The target is a DUF6973 domain-containing protein from Bacillus.

Target sequence, whose residues are cited without a prefix: MNMAKAYYPSSTHNGKGDAFRHSYWNALMCKSIGCSNAKIVADNHERYNPGPQKEHDMDYYNNQKGRDMYQWRVHNGWSVSPQAMADNLRQDIRNGLLKYISYQYDSNGSLWWTNQ

Starting antibody Fv, with heavy (H:) and light (L:) chains each numbered sequentially: VH: QVQLVQSGAEVVKPGASVKVSCKASGYTFTSYSIHWVRQAPGQGLEWIGSIGPAKGFTNYAQKFQGRATLTVDTSISTAYMELSRLRSDDTAVYYCTRGDVKRRQGLDVWGKGTTVTVSS VL: DIVMTQTPLSLSVTPGQPASISCKSSQSLLDSDGDNYLSWYLQKPGQSPQSLIYKASNRFSGVPDRFSGSGSGTDFTLKISRVEAEDVGVYYCGQNLEPPVTFGSGTKVEIK

Predicted complex (target, then binder):
């Protein structure tokens, strides 16, 4: 759970640490309850938590990327251990495959790829 | 009887591309990944990449990213490896081999290899 | 990338004598499912590789029982209890825990 803080200690709310946390949460749920159920849980979490639409868009996207990464590993026969999945998502974030909200150029925030 | 039958030897010039085929038989093609491994003369085994059985998810070794393209045609149970911008050090035997994704038993069946010679 | 280190690079064996090949990985190959994702391959002269051992210690069908694999984590061994002439070739270890798949540099086994 605190992996996001360990990996992204300077990340702010809606930053790269949040991208990691949402995607990793979904990958772990795929492993424990299956990706169909994981999607239902994650979508319900977004539906019942009020917030700006761009935060929901970010979270829906990153949640799906976590589930996609899990399925990719299973489909190719790679490990789905918690550490292997965390390492994969850190690489995905470095490669810009997830999204976060940056306030650097817009005080209201804007969606950015995680390699930006 | 599980078989991987590869296309014949190729002689190509530097800068060209080559596309090697690997036709599978004797098993459910979409239940196994196809991996590509090459061996330069007198050298060891070097993994190029793999393509997953159902959704076509690819993996490439970093050295081949951007030059290698792996595809499958499930209607004829055939996998393909295309390598572009060939150099003399791409001269090697190229093997296809299959990987069990459910039991994860590694690379269990190998093709006989396709010799690719890059010659000016 | 997981680096695979094989020793020795070559081995000359009297027929009927045992042989032992070591393979070490730069990271543990033991997965959370309890299996070690280490395989052994033999490439006989002029042939493609053939698979001998999967998950460190399991022989593929048709592989003689004189071949045995052992080890866990980062240290693995292939043993041939009595080397025969047909066992000549280059032996490779390889890991399939994480992409990219990586192989040892090979151990050439010859009859003296």
């Amino acid at each position: 759970m605190n992996m996001a803080k360990a990996y992204y200690p300077s990340s702010t709310h809606n930053g790269k640490g949040d991208a990691f946390r949402h995607s990793y949460w979904n990958a772990l749920m795929c492993k424990s309850i299956g990706c169909s159920n994981a999607k239902i849980v994650a979508d319900n979490h977004e539906r019942y938590n009020p917030g700006p639409q761009k935060e929901h868009d970010m979270d829906y996207y990153n949640n799906q990327k976590g589930r996609d990464m899990y399925q990719w590993r299973v489909h190719n026969g790679w490990s789905v251990s918690p550490q292997a999945m965390a390492d994969n998502l850190r690489q995905d974030i470095r490669n810009g495959l997830l999204k976060y909200i940056s306030y650097q150029y817009d005080s209201n925030g804007s969606l950015w790829w995680t390699n930006q | 009887q599980v078989q991987l039958v590869q296309s014949g030897a190729e002689v190509v010039k530097p800068g060209a591309s080559v596309k090697v085929s690997c036709k599978a038989s004797g098993y459910t093609f979409t239940s196994y990944s196809i991996h590509w491994v090459r061996q330069a003369p007198g050298q060891g085994l070097e993994w190029i990449g793999s393509i997953g059985p159902a959704k076509g998810f690819t993996n490439y070794a970093q050295k081949f990213q951007g030059r290698a393209t792996l595809t499958v045609d499930t209607s004829i149970s055939t996998a393909y490896m295309e390598l572009s911008r060939l150099r003399s050090d791409d001269t090697a035997v190229y093997y296809c081999t299959r990987g069990d994704v459910k039991r994860r038993q590694g690379l269990d069946v190998w093709g006989k290899g396709t010799t690719v010679t890059v010659s000016s | 990338d997981i680096v695979m280190t094989q020793t020795p690079l070559s081995l000359s064996v009297t027929p009927g004598q045992p042989a032992s090949i070591s393979c070490k990985s730069s990271q543990s190959l033991l997965d959370s499912d309890g299996d070690n994702y280490l395989s052994w391959y033999l490439q006989k002269p002029g042939q493609s590789p053939q698979s001998l051992i999967y998950k460190a210690s399991n022989r593929f069908s048709g592989v003689p029982d004189r071949f045995s694999g052992s080890g866990s984590g980062t240290d693995f061994t292939l043993k041939i209890s009595r080397v025969e002439a047909e066992d000549v070739g280059v032996y490779y270890c390889g890991q399939n825990l994480e992409p990219p798949v990586t192989f040892g540099s090979g151990t050439k086994v010859e009859i003296k």

All structures and effects described here are computed, not measured, and may not reflect real binding.

## Step 1

The H:p.Arg104Lys + L:p.Glu98Asp variant probably binds the target worse than the parent, the best design so far. In the parent, H:Arg104 in CDR-H3 rests against target Gly77 and hydrogen-bonds to its backbone, while L:Glu98 in CDR-L3 forms a salt bridge with target Arg73. The variant cannot be placed reliably. Both substitutions conserve charge but shorten the side chain, so reach may matter. The parent stays.

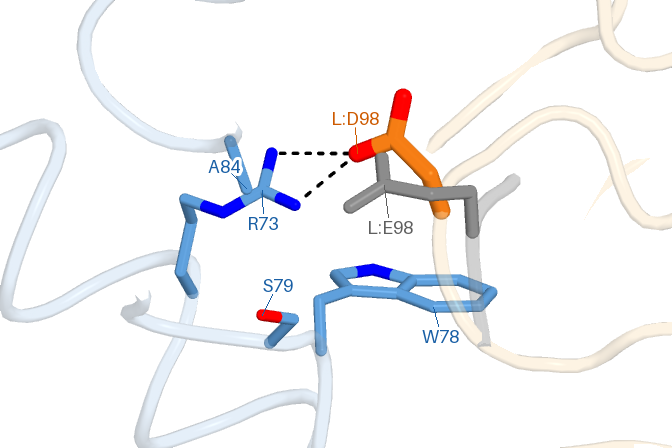
L:p.Glu98Asp with target Arg73, Trp78, Ser79 and Ala84, showing the old side chain in gray, the new in orange and the target's residues in blue. Only one of the repeated predictions is pictured each time, with dashes for its possible hydrogen bonds; only those that persist from model to model count as bonds in the text.

## Step 2

With H:p.Phe57Ser + L:p.Pro99Val, binding is expected to decrease relative to the parent. H:Phe57 in CDR-H2 lies against target Trp72 and His75, and L:Pro99 in CDR-L3 against Trp78. Neither replacement keeps a stable contact, and the binder sits differently. Rings offer broad surfaces to aromatic neighbours, which serine and valine may not supply. Neither substitution is kept.

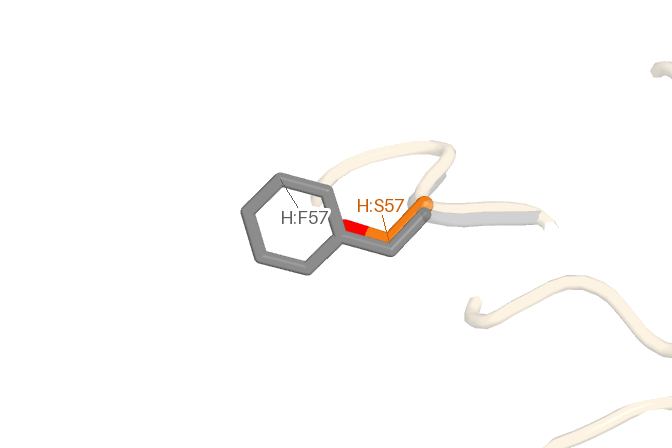
H:p.Phe57Ser, with the old binder laid onto the new pose and no target residue close enough to draw.

## Step 3

The H:p.Pro53Tyr + L:p.Asn96Val change seems to do little to predicted binding. H:Pro53 in CDR-H2 only grazes target His75, whereas tyrosine lies against it and forms a hydrogen bond. In CDR-L3, valine brushes target Trp78 as lightly as asparagine does. Added contact thus brings no evident net gain, and the parent stays.

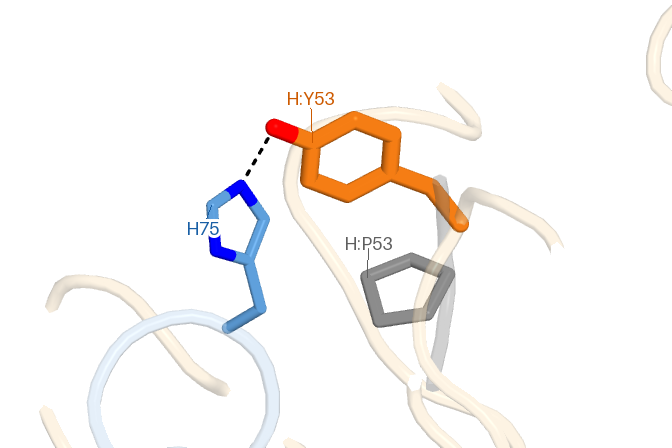
H:p.Pro53Tyr with target His75.

## Step 4

H:p.Val101Ser + L:p.Pro99Val greatly impairs predicted binding. H:Val101 in CDR-H3 normally covers target His75 and Asn76, and L:Pro99 meets Trp78, but the variant has no dependable placement. Serine removes nonpolar surface from the end of a target helix. The loss exceeds that of step 2, which shares the light-chain substitution, suggesting that H:101 is sensitive. The pair is discarded.

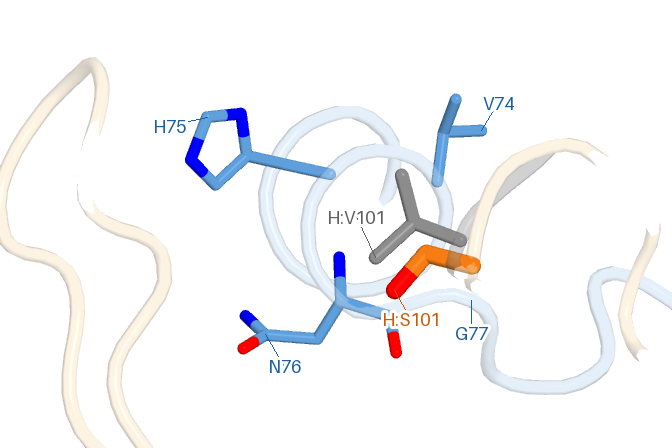
H:p.Val101Ser laid onto the earlier design's pose, with target Val74, His75, Asn76 and Gly77.

## Step 5

Introducing H:p.Val101Ile + L:p.Leu97Tyr increases predicted affinity. Isoleucine keeps the contact with target His75 and exchanges Asn76 for Gly77. In CDR-L3, L:Leu97 only skims Trp78 and Ser79, whereas tyrosine lies against Ala84 and Asp87 on a second helix, hydrogen-bonds to Asp87 and uses its backbone to bond with Arg73. A ring tipped with a hydroxyl plausibly suits this mixed nonpolar and acidic patch.

Elsewhere, H:Ser33 meets target Asn76, H:Ser50 hydrogen-bonds to it, and H:Phe57 reaches Gln71. The H:Arg104 hydrogen bond and L:Glu98 salt bridge disappear, so neither appears essential. Both substitutions enter the parent, sharing the credit.

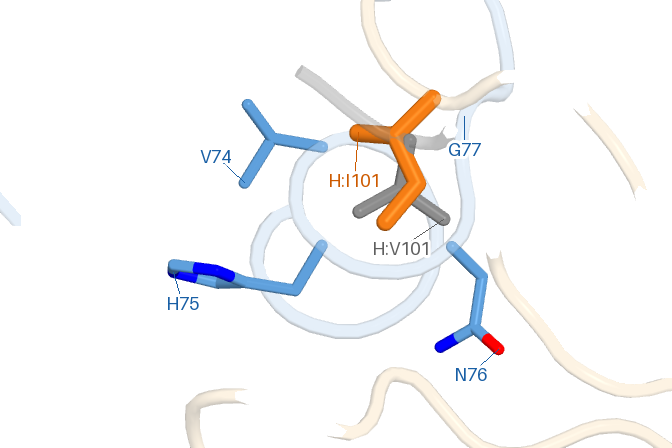
H:p.Val101Ile with target Val74, His75, Asn76 and Gly77.

## Step 6

Computationally, the binder carrying H:p.Ser50Gln + L:p.Asp31Asn compares very unfavorably with the parent. H:Ser50 in CDR-H2 hydrogen-bonds to target Asn76, and L:Asp31 in CDR-L1 to Ser79 and Ser81. No convincing complex emerges for the variant. Glutamine may be too long for its site, and a neutral amide generally accepts hydrogen bonds less strongly than a carboxylate. The parent stays.

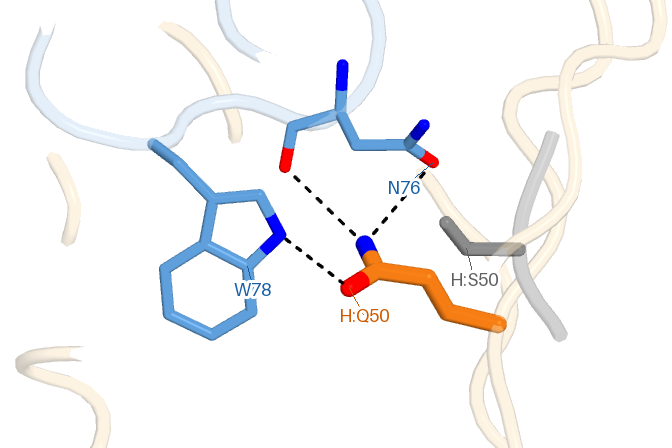
H:p.Ser50Gln with target Asn76 and Trp78.

## Step 7

The H:p.Asp100Tyr + L:p.Gln27Ala variant probably binds far worse. H:Asp100 in CDR-H3 and L:Gln27 in CDR-L1 only brush target Gly77 and Asp87, respectively, and their replacements make no lasting contact. L:Glu98 regains its salt bridge, but L:Asp31 loses Ser81 and L:Tyr97 loses Arg73 and Ala84. The harm appears indirect, perhaps through altered loop shape. Neither substitution is kept.

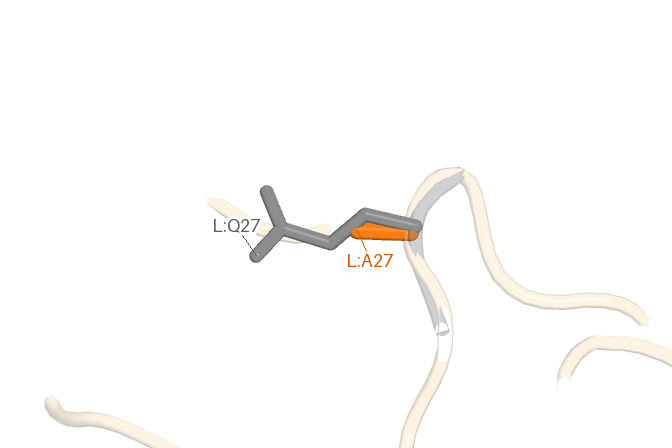
L:p.Gln27Ala, with the old binder laid onto the new pose and no target residue close enough to draw.

## Step 8

With H:p.Gly52Asp + L:p.Tyr97Asp, binding is expected to fall sharply. The backbone of H:Gly52 in CDR-H2 hydrogen-bonds to target Asn76, and L:Tyr97 engages Arg73, Ala84 and Asp87. The variant's position is uncertain. A side chain at H:52 may obstruct the close backbone approach, while aspartate at L:97 removes the ring and would bring negative charge near target Asp87. The pair is discarded.

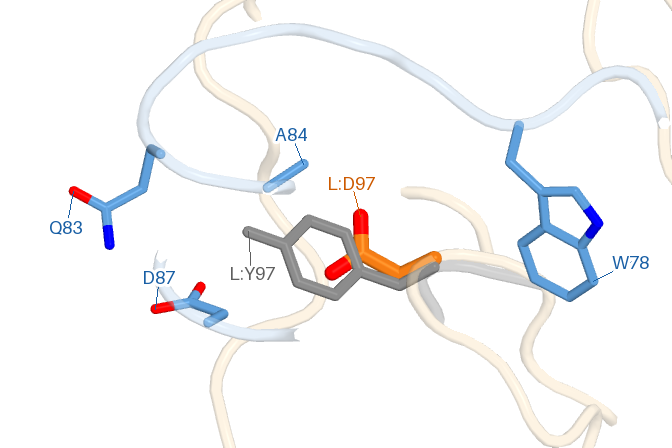
L:p.Tyr97Asp laid onto the earlier design's pose, with target Trp78, Gln83, Ala84 and Asp87.

## Step 9

The H:p.Gly99Asn + H:p.Asp100Pro change seems to help predicted binding. In CDR-H3, H:Gly99 has no consistent contact, whereas asparagine hydrogen-bonds to the backbone of target Asn76 and Gly77. Its amide suits the place where a helix ends and leaves backbone groups available. Proline, like aspartate, only grazes Gly77 but may stiffen the binder's loop. H:Lys55 loses contact with target His75. Both substitutions are carried forward, their separate contributions unresolved.

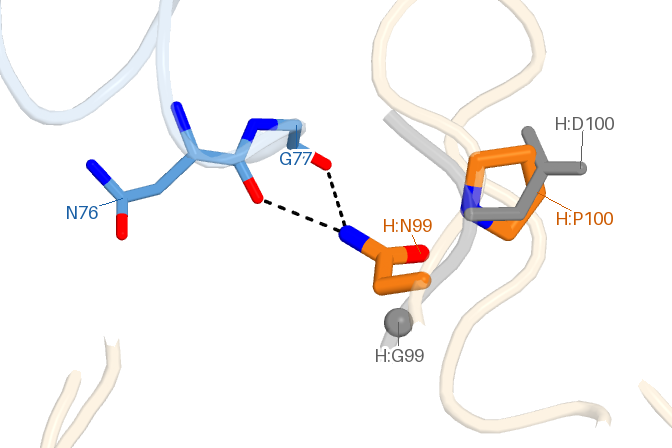
H:p.Gly99Asn + H:p.Asp100Pro with target Asn76 and Gly77.

## Step 10

H:p.His35Gly + L:p.Asn96Thr improves predicted binding. H:His35 in CDR-H1 lightly touches target Asn76 and Trp78, and glycine gives this up. L:Asn96 by now rests against Trp78, as does the threonine replacing it. Elsewhere, H:Ile101 gains Asn76 and L:Pro99 gains Asn88, while L:Glu98 loses a hydrogen bond to Gln91. The local contacts do not explain the improvement, though removing the histidine ring might let the surfaces settle together. Both substitutions join the parent.

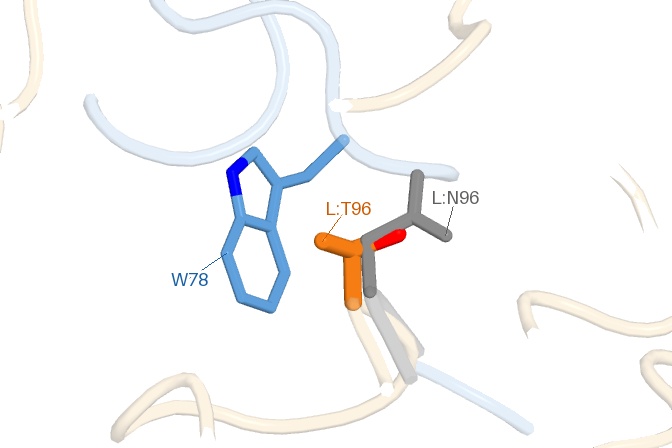
L:p.Asn96Thr with target Trp78.

## Step 11

Introducing H:p.Ile101Met + L:p.Leu30Ile greatly decreases predicted affinity. H:Ile101 covers target His75, Asn76 and Gly77. Methionine misses Asn76, and the H:Asn99 bond to Gly77 is lost. A flexible, unbranched chain may fit less snugly than valine or isoleucine. Neither residue at L:30 in CDR-L1 holds a target contact, but an indirect effect there remains possible. The parent stays.

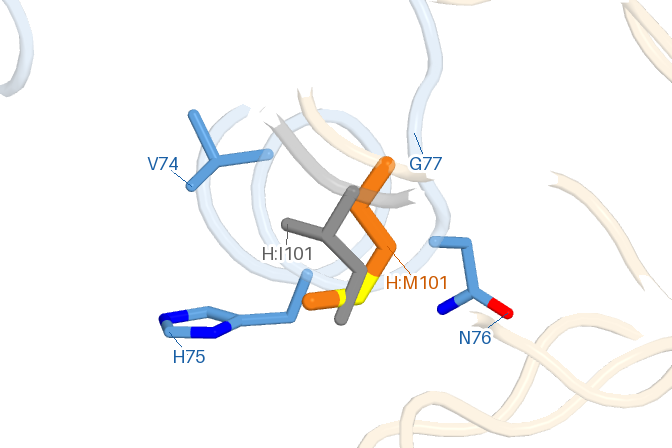
H:p.Ile101Met with target Val74, His75, Asn76 and Gly77.

## Step 12

Computationally, the binder carrying H:p.Gly52Arg + L:p.Tyr37Asn fares far worse than the parent. H:Gly52 provides its backbone bond to target Asn76, and L:Tyr37 in CDR-L1 leans on Ser79. The variant cannot be positioned with confidence. Designs with either charge at H:52 have now lost heavily, suggesting a lack of room, although each carries a second substitution. The pair is discarded.

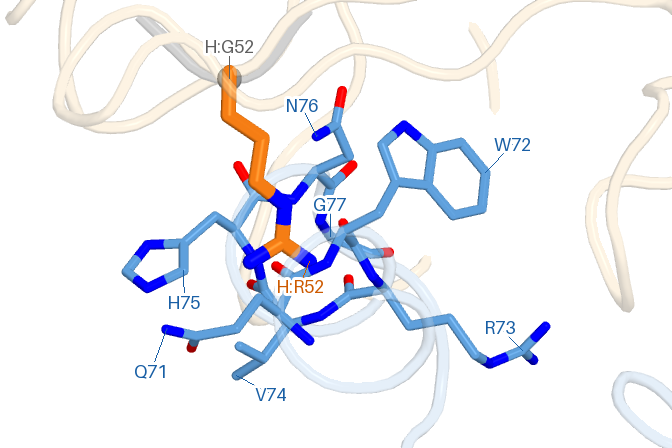
H:p.Gly52Arg laid onto the earlier design's pose, with target residues Gln71 through Gly77.

## Step 13

The H:p.Phe57Leu + L:p.Asp31Lys variant probably binds much worse. H:Phe57 spans target Gln71, Trp72 and His75, with its backbone bonded to Asn76, while L:Asp31 pairs with Ser79 and Ser81. No reliable arrangement is found for the variant. Leucine preserves nonpolar character, but lysine replaces a short hydrogen-bond acceptor with a long, positive donor, probably a poor match for those serines. Neither is kept.

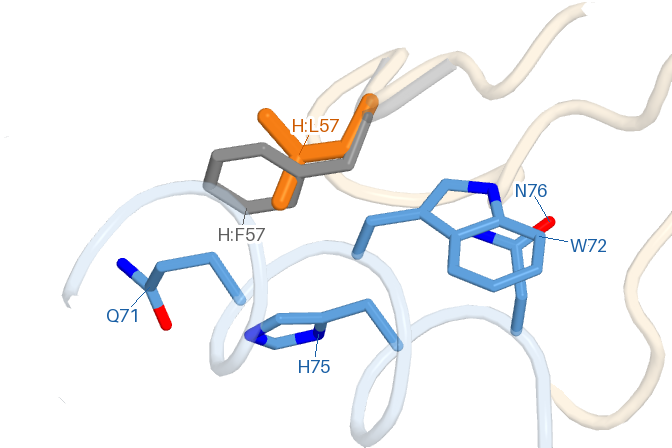
H:p.Phe57Leu laid onto the earlier design's pose, with target Gln71, Trp72, His75 and Asn76.

## Step 14

With H:p.Ile51Asn + L:p.Tyr37Ser, binding is expected to decrease. The bond from H:51 in CDR-H2 to target Asn76 survives, as befits a backbone interaction. Serine at L:37 loses tyrosine's contact with Ser79, while H:Asn99 loses its bond to Gly77 and L:Asp31 its bond to Ser81. Together with step 12, this suggests that a large L:37 side chain supports the target loop. The parent stays.

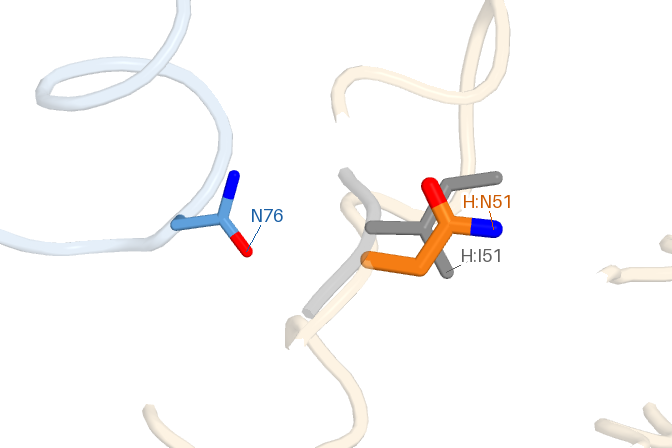
H:p.Ile51Asn with target Asn76.

## Step 15

The H:p.Phe57Leu + L:p.Tyr97Leu change seems to hurt predicted binding. Leucine at H:57 retains phenylalanine's partners, which points toward L:p.Asp31Lys as the greater problem in step 13. Leucine at L:97 gives up target Arg73, Ala84 and Asp87 and only skims Trp78.

H:Lys55 regains His75 and H:Asn59 hydrogen-bonds to Asn76 and Trp78, but H:Ser33 and H:Asn99 lose their bonds to the target backbone. The result supports tyrosine at L:97 without isolating its effect. The pair is discarded.

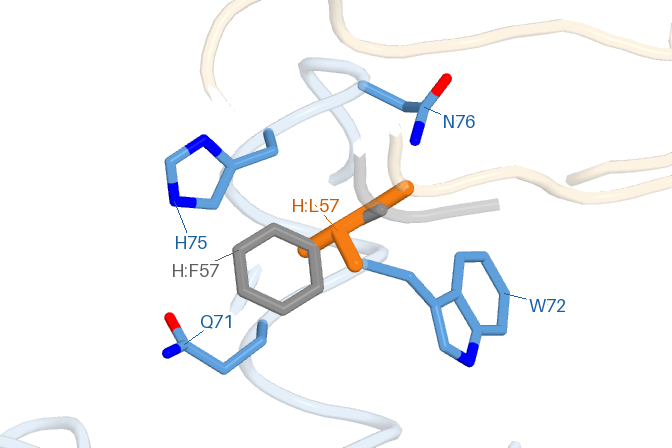
H:p.Phe57Leu with target Gln71, Trp72, His75 and Asn76.

## Step 16

H:p.Arg104Leu + L:p.Leu30Ile severely impairs predicted binding. Leucine keeps arginine's contacts with target Gly77 and Trp78 and adds Ser79, while L:30 stays out of contact. L:Glu98 gains a salt bridge with Arg94, but H:Asn99 loses its bond to Gly77. These contacts hardly explain so large a loss. Step 11 shares L:p.Leu30Ile and also falls steeply, so this mild-looking substitution may be responsible. The parent stays.

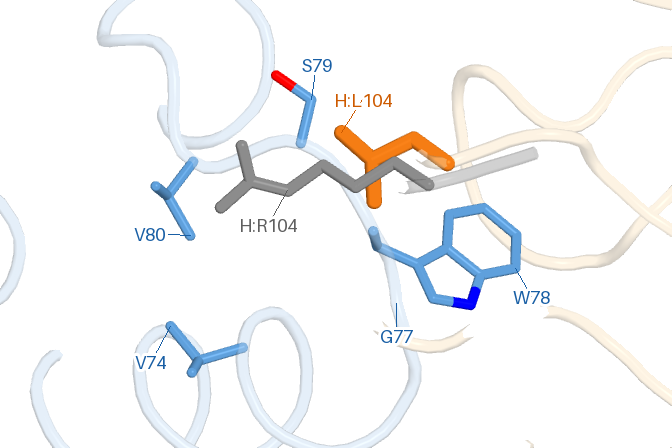
H:p.Arg104Leu with target Val74, Gly77, Trp78, Ser79 and Val80.

## Step 17

Introducing H:p.Ile51Gln + H:p.Arg104His decreases predicted affinity. H:51 again keeps its backbone bond to target Asn76, histidine adds Ser79 to arginine's contacts, and L:Glu98 hydrogen-bonds to Gln91. However, H:Ile101 loses Asn76 and Gly77, and H:Asn99 loses its bond to Gly77. Either substitution may disturb the seating of CDR-H3 on the helix end. Neither is kept.

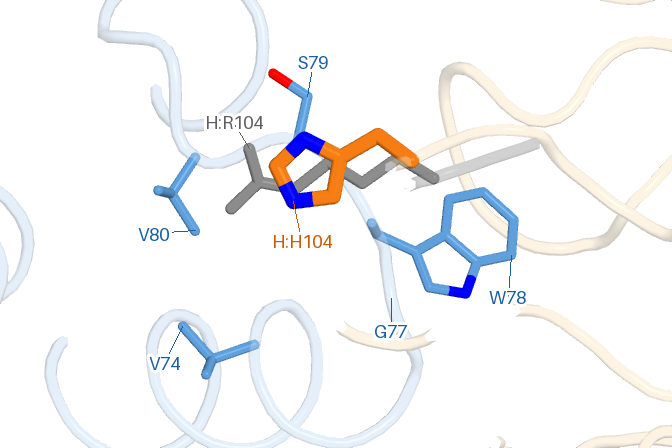
H:p.Arg104His with target Val74, Gly77, Trp78, Ser79 and Val80.

## What the predictions favor

The best design is that of step 10, combining H:p.His35Gly + H:p.Gly99Asn + H:p.Asp100Pro + H:p.Val101Ile + L:p.Asn96Thr + L:p.Leu97Tyr. It is predicted to bind far better than the starting antibody, with a confidently modelled interface.

Final sequence: VH: QVQLVQSGAEVVKPGASVKVSCKASGYTFTSYSIGWVRQAPGQGLEWIGSIGPAKGFTNYAQKFQGRATLTVDTSISTAYMELSRLRSDDTAVYYCTRNPIKRRQGLDVWGKGTTVTVSS VL: DIVMTQTPLSLSVTPGQPASISCKSSQSLLDSDGDNYLSWYLQKPGQSPQSLIYKASNRFSGVPDRFSGSGSGTDFTLKISRVEAEDVGVYYCGQTYEPPVTFGSGTKVEIK

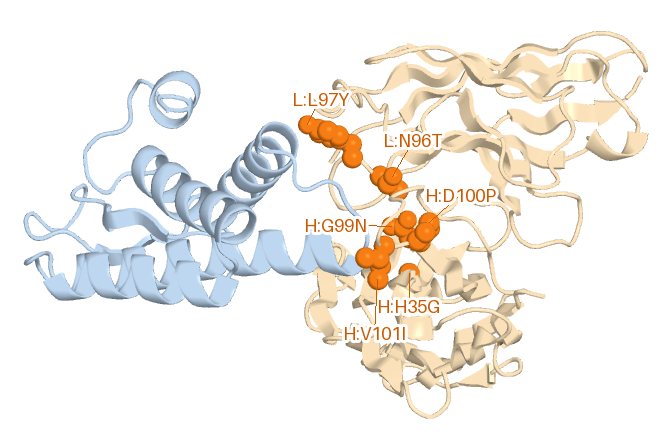
The final complex, with the target in pale blue, the binder in pale orange and side chains that differ from the start as orange spheres.

Because substitutions come in pairs, preferences at single positions are inferences. At the helix end around target Asn76 and Gly77, the predictions favor compact polar side chains at H:Ser33, H:Ser50 and H:Asn99, glycine at H:52 and branched, nonpolar isoleucine at H:101. The H:Asn99 bond to Gly77 is missing in several poorer variants and appears worth preserving.

Target Trp72 and His75 favor a large nonpolar partner such as H:Phe57. Trp78 is enclosed by L:Thr96, L:Pro99, L:Val101 and H:Arg104. The target's loop serines favor a short acceptor at L:Asp31, with the ring of L:Tyr37 alongside. On the second helix, Ala84 and Asp87 favor the ring and hydroxyl of L:Tyr97.

The predictions argue against enlarging H:50 or H:52, removing the L:31 carboxylate, placing an acid at L:97, making H:51 polar, or replacing H:Arg104, L:Pro99 or L:Leu30. They favor a close fit around target Asn76 through Ser81 over extra salt bridges or contacts gained at its expense.